Engineer: What surface of the target does the binder cover?

Analyst: It covers a largely hydrophobic patch on the universal stress protein UspA from Oxalobacteraceae, taking in the last strand and nearby helices and loops. The structures are computed, and the outcomes reflect predicted interface quality, not measured affinity.

Engineer: The target sequence is: MFKKILLATDGSELSDKAVQAALQFAKEHGSKIVGLSVATIYPYFPVYGMEATSGEFAQAISKEAEKYVHKIATHAASLGVDAEVHVVEGTSASDEIIKAADKYHCDAIFMASHGRKGLDKFLLGSEAQKVLVHSKLPVTIFK

The starting 65-residue minibinder is: MEYIYTEEEALEIAAEARRRGDMIIGFRLPDNRVLWVDDDGDTGAIFELTDDGRLKLLAEIPLPQ

Computed backbone of the complex, before any changes:
């Protein structure tokens, strides 16, 4: 059974359900959780004030991502699950997820995915498919 | 990155995940194959991962009990 799980969140309601299910899984199996939120940075991203061109923009994105991983830490503590949480900045969520799973020596990746059903989707075009294709680790998806 | 799980281990883990009923799980297997287990079936689907990144269905196999 999985010993150390990378749990990715983007702060969505779907990810919140996936976080709850993943933490319950970890409680039942004695798994450690590494919670990850990717603060996605686009090369060019116009925002309200012109002051959001460097440090303030990156800080705002990272602050939101910190909120997402704090949910993981809070829920893990309430369930007695061993968890550590991290925020990373990057332009590709799938790349950062794969890199973090290697960095923290995870043996599985848990994540949420949108609106795909059954085998007729074959994971084409999904973030989870990108992770599955480019990682050797098992990928668990919560609907 | 290297495999962590054999095909037999992947099938056992996938069967456990299926019994939970709330997990869809995919494993990379040897020879560019993928085991895919949906959350509502009694079988796993084996795909070939082609060089262009597509999944081609090869077989459906029963999950171990």
């Amino acid at each position: 059974m999985f010993k150390k799980i990378l749990l990715a969140t983007d702060g969505s309601e779907l990810s919140d359900k996936a976080v709850q299910a993943a933490l319950q899984f970890a409680k039942e199996h004695g798994s450690k959780i590494v919670g990850l939120s990717v603060a996605t940075i686009y090369p060019y991203f116009p925002v309200y004030g012109m002051e959001a061109t460097s440090g303030e923009f990156a800080q705002a994105i990272s602050k939101e991502a910190e909120k997402y991983v704090h949910k993981i830490a809070t829920h893990a503590a309430s369930l007695g699950v061993d968890a550590e949480v991290h925020v990373v900045e990057g332009t590709s969520a799938s790349d950062e997820i794969i890199k973090a799973a290697d960095k923290y020596h995870c043996d599985a990746i848990f994540m949420a995915s949108h609106g795909r059903k059954g085998l007729d989707k074959f994971l084409l075009g999904s973030e989870a498919q990108k992770v599955l294709v480019h990682s050797k680790l098992p990928v668990t998806i919560f609907k | 990155m290297e495999y962590i799980y054999t095909e037999e281990e992947a099938l056992e883990i996938a069967a456990e995940a299926r019994r939970r009923g709330d997990m869809i799980i995919g494993f990379r297997l040897p020879d560019n194959r993928v085991l895919w287990v949906d959350d509502d079936g009694d079988t796993g689907a084996i795909f070939e991962l082609t060089d262009d990144g597509r999944l081609k269905l090869l077989a459906e196999i029963p999950l171990p009990q």

Each variant is compared with the incumbent, the best design so far. What does A17Q do in the binder's helix?

Analyst: It is expected to reduce affinity. A17 has no steady contact with the target, and with glutamine the binder cannot be placed reliably. The contacts don't explain why, and the starting design stays.

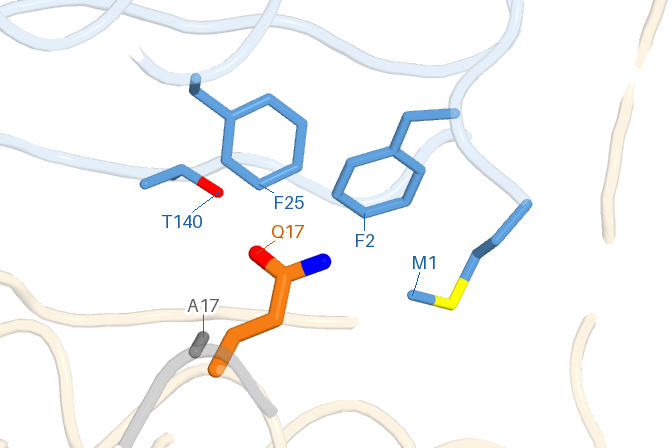
A17Q is shown near target F2 and F25, with the old side chain gray, the new one orange and target residues blue. Dashes in these pictures mark polar contacts in a single prediction; the text goes by what most predictions agree on, which may be fewer bonds.

Engineer: And R28E, in the binder's first strand?

Analyst: Predicted affinity is much lower. R28 hydrogen-bonds to the backbone of target V133 and lies against K136. Glutamate removes the like-charge pairing with that lysine, yet leaves the binding mode uncertain. Its inability to donate a hydrogen bond may matter more.

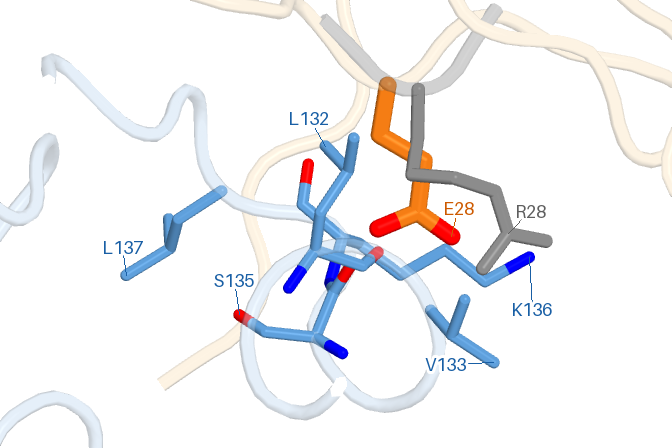
R28E is overlaid on the earlier pose near target V133 and K136.

Engineer: What about Y5K in the opening loop, with G53L in the fourth strand?

Analyst: The pair is predicted to be strongly deleterious, with no dependable placement. Y5 rests against target F2 and P138 and hydrogen-bonds to the D107 backbone, while G53 only grazes Q129. Either losing the ring or crowding the glycine site could be responsible.

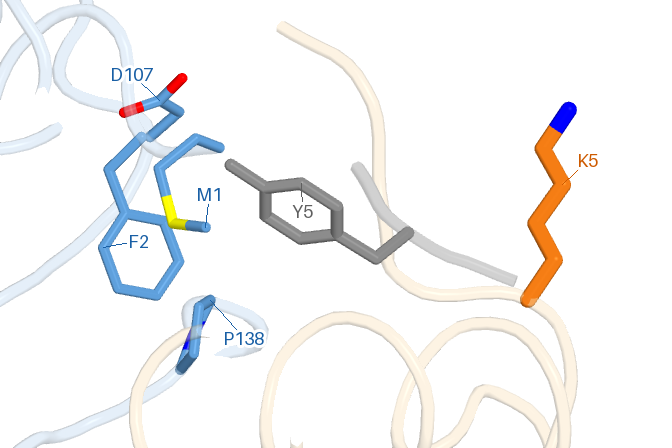
Y5K is overlaid on the earlier pose near target F2, D107 and P138.

Engineer: How does M23L fare in the first strand?

Analyst: It comes out far behind in the prediction. M23 nestles among target F25, F110, T140 and F142, and with leucine the docking is uncertain. In this background, methionine's reach may be needed to cover that hydrophobic patch.

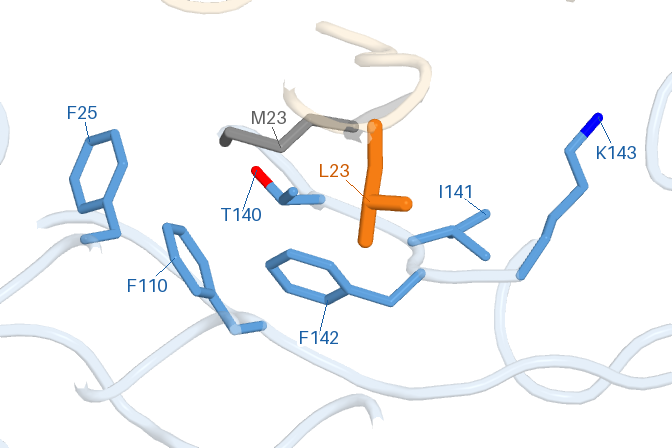
M23L is overlaid on the earlier pose near target F25, F110 and F142.

Engineer: And A45L, in the third strand?

Analyst: This is expected to reduce affinity sharply. A45 just brushes target L119, and the leucine variant has no trustworthy placement. There may be little room beside that target loop.

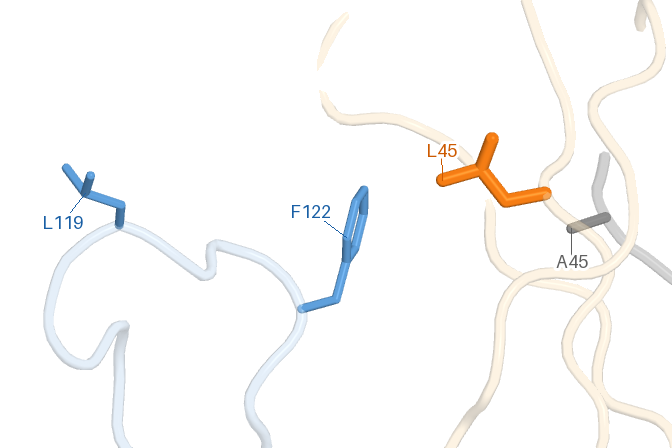
A45L is shown near target L119 and F122.

Engineer: What does A45F do there?

Analyst: It is also predicted to be deleterious, though less severely. The light contact with target L119 again gives way to uncertain docking. That fits limited space, although size alone cannot explain why leucine does worse. The starting design remains the incumbent.

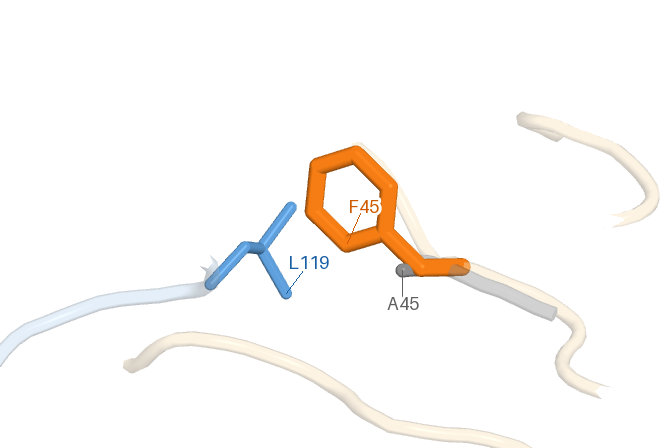
A45F is overlaid on the earlier pose near target L119.

Engineer: What about R20M, in the binder's helix?

Analyst: Predicted affinity is much higher, making this the incumbent. R20 touches target F25 and forms a salt bridge with E28, whereas M20 settles among A21, F25, F110 and F142. Covering those rings with a flexible, nonpolar chain probably outweighs the salt bridge.

Binder D22 also gains a backbone hydrogen bond to target K143, and E16 reaches H29. Binder M23 leaves F25, Y5 loses its bond to D107, and R28's charge no longer sits close to that of K136.

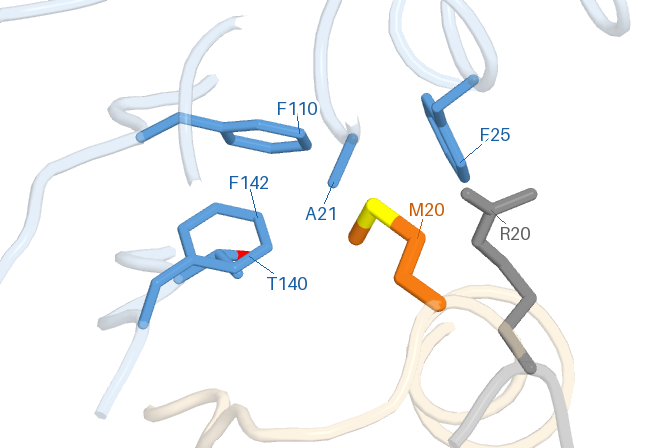
R20M is shown near target F25, F110 and F142, with the old binder overlaid on the new pose.

Engineer: And I24V, in the first strand?

Analyst: It is predicted to be neutral, so the incumbent stands. Valine loses isoleucine's contact with target K143 but keeps the backbone pairing with I141, which is probably the more important interaction.

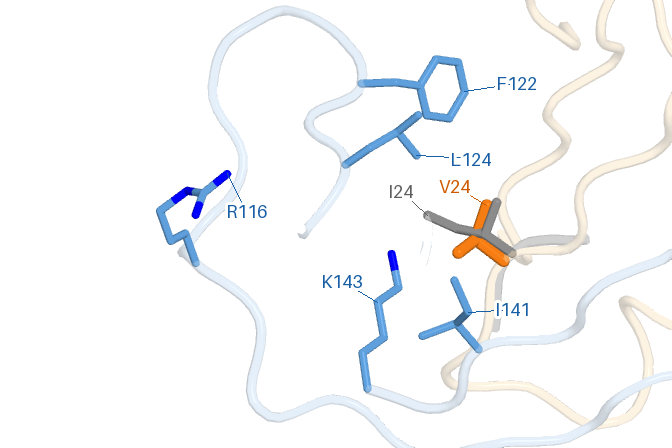
I24V is shown near target I141 and K143.

Engineer: How about D22P, just before that strand, with W36N in the second strand?

Analyst: Together they are expected to enhance affinity, and both carry forward. P22 gives up aspartate's salt bridge to target K17 but retains the backbone bond to K143. N36 touches target F122 and L124, as tryptophan does, and adds a hydrogen bond to the F122 backbone. Binder I24 gains L123 and L124, and R28 gains L132. Proline may stiffen the loop and asparagine may secure the target's backbone, but their contributions cannot be separated.

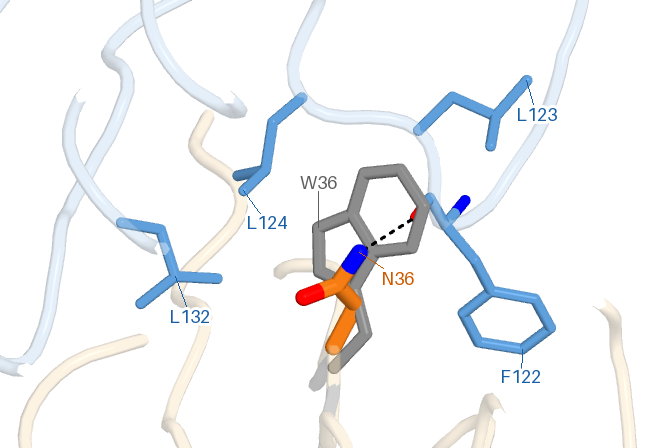
W36N is shown near target F122 and L124.

Engineer: What happens when M23L is combined with R28H?

Analyst: That variant comes out ahead in the prediction and becomes the incumbent. L23 keeps methionine's contacts with target T140 and F142. H28 still lies against L132 and K136, with its hydrogen bond going to the backbone of L132 in place of V133. Binder Y3 gains D107 and L137, while I24 loses L123 and I34's predecessor, V34, loses its hold on L132.

Leucine may be tolerated now because M20 covers target F25 and F110, though neither mutation can take the credit alone.

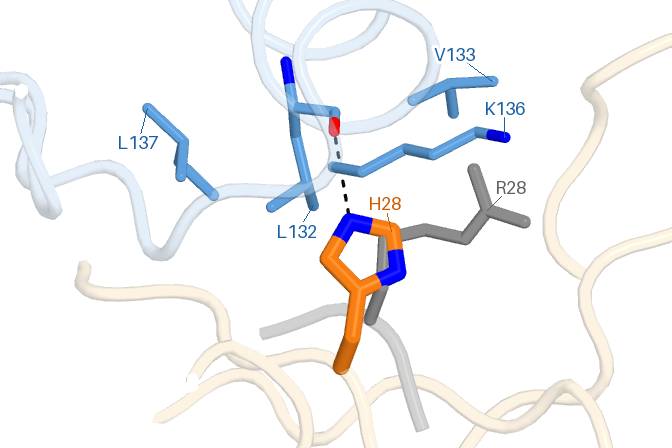
R28H is shown near target L132, V133 and K136.

Engineer: And Y3F in the opening loop, with P62E in the fourth strand?

Analyst: Predicted affinity is lower. F3 preserves tyrosine's contacts with target D107 and L137, position 62 has no steady contact either way, and binder T43 gains F122. These contacts don't account for the decline.

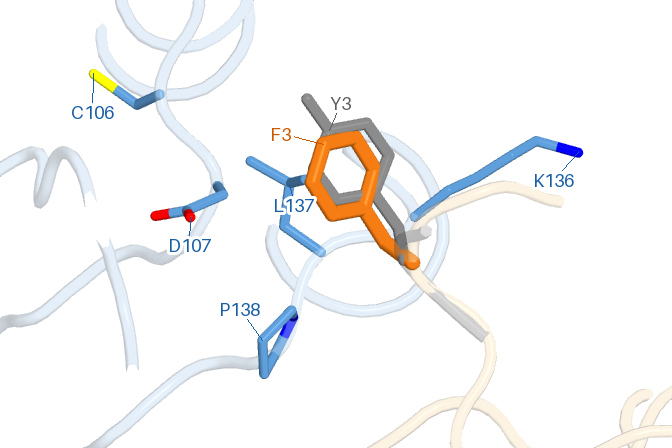
Y3F is shown near target D107 and L137.

Engineer: What about L23Q with A45V?

Analyst: The combination is predicted to be deleterious. Q23 keeps target T140 but loses F142, plausibly because an amide suits that ring less well than leucine does. V45 touches F122, as alanine does, but binder F47 and E60 lose that residue. Either mutation could be at fault.

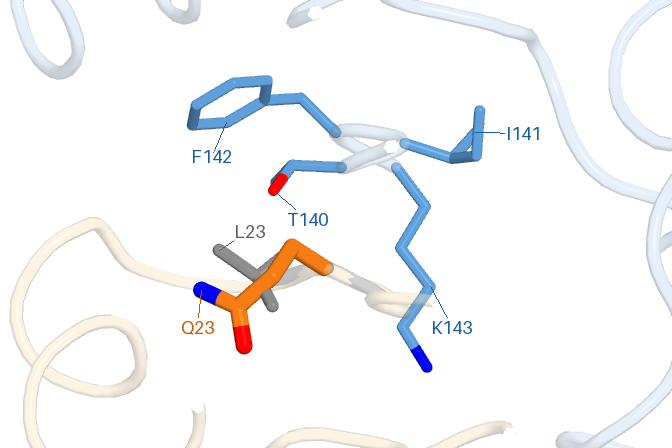
L23Q is shown near target T140 and F142.

Engineer: And D38E in the second strand, with L55Y in the fourth?

Analyst: They come out far behind in the prediction. E38 retains the salt bridge to target K143 but loses aspartate's contact with F122. Position 55 shifts from target Q129 to V133, while binder L49 loses V133 and E60 loses F122. The larger side chains may displace their neighbors, but the blame cannot be divided.

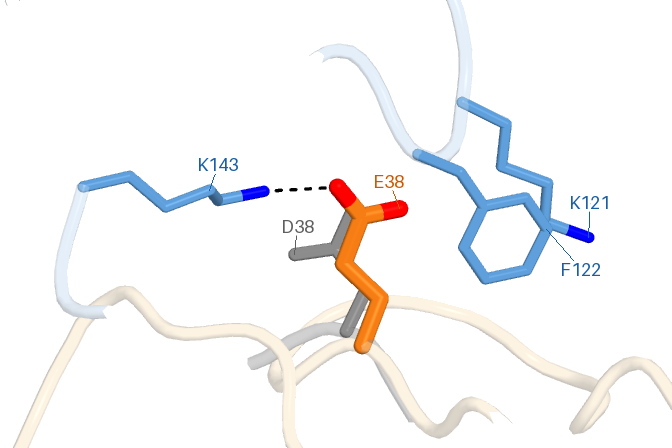
D38E is shown near target F122 and K143.

Engineer: What does Y3A do?

Analyst: It is expected to reduce affinity greatly. Y3 leans on target D107 and L137, whereas alanine makes no lasting contact. The ring probably anchors this end of the binder, and the tyrosine stays.

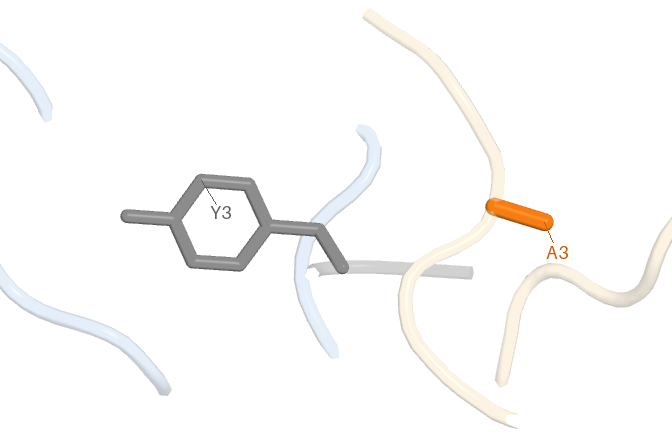
Y3A is shown with the old binder overlaid on the new pose and no target residues drawn.

Engineer: How does V34I fare in the second strand?

Analyst: It is predicted to be beneficial and joins the incumbent. V34 only skims target L132, while isoleucine makes firm contact, its extra carbon apparently closing a hydrophobic gap. Binder T43 also gains a backbone hydrogen bond to target K121.

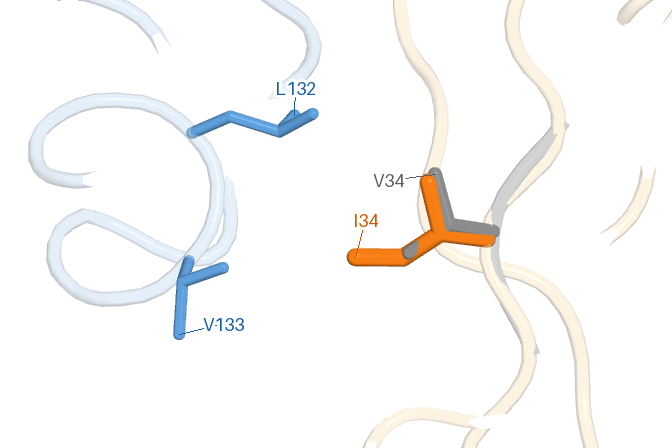
V34I is shown near target L132 and V133.

Engineer: And D39Q in a loop, with L57K in the fourth strand?

Analyst: Predicted affinity is far lower. Q39 loses the salt bridge to target K143, and K57 trades leucine's contact with F122 for a salt bridge to D120. Binder I24 loses L119 and D120, and N36's hydrogen bond moves from the K121 backbone to that of F122. Binder R19 gains a salt bridge to E28 and D38 touches F122, but these gains apparently don't compensate. Neither mutation is isolated.

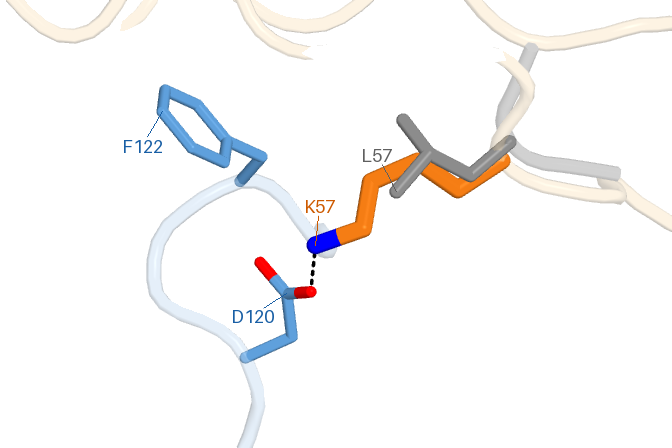
L57K is shown near target D120 and F122.

Engineer: Which design is best overall?

Analyst: The one carrying R20M, D22P, M23L, R28H, V34I and W36N. It comes out far ahead of the start in the prediction, with a confidently modelled interface.

Its sequence is: MEYIYTEEEALEIAAEARRMGPLIIGFHLPDNRILNVDDDGDTGAIFELTDDGRLKLLAEIPLPQ

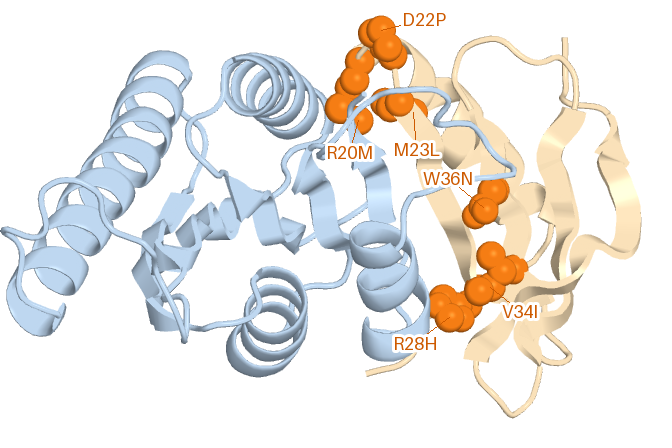
The final complex shows the target in pale blue, the binder in pale orange and the changed side chains as orange spheres.

Engineer: So what does this target want from a binder?

Analyst: The predictions favor a strand that pairs, through binder I24 and G26, with target I141 and V139, flanked by well-fitted hydrophobic side chains. The clearest gains come from methionine at binder position 20, against target F25, F110 and F142, and isoleucine at 34, against L132. They also favor tyrosine at 3, beside target D107 and L137, and a nonpolar residue at 23, where leucine is accepted in the design with M20 and H28.

With less certainty, because these mutations come in pairs, they favor proline at binder position 22 and side chains able to donate hydrogen bonds to the target's backbone at 28 and 36. The same caution applies to keeping binder Y5 against target P138, D39 paired with K143, and L57 against F122.

They disfavor glutamine at binder position 17, glutamate at 28, removing the ring at 3, and enlarging A45. A new salt bridge is no guarantee of higher predicted affinity, especially when it comes at the cost of hydrophobic contact.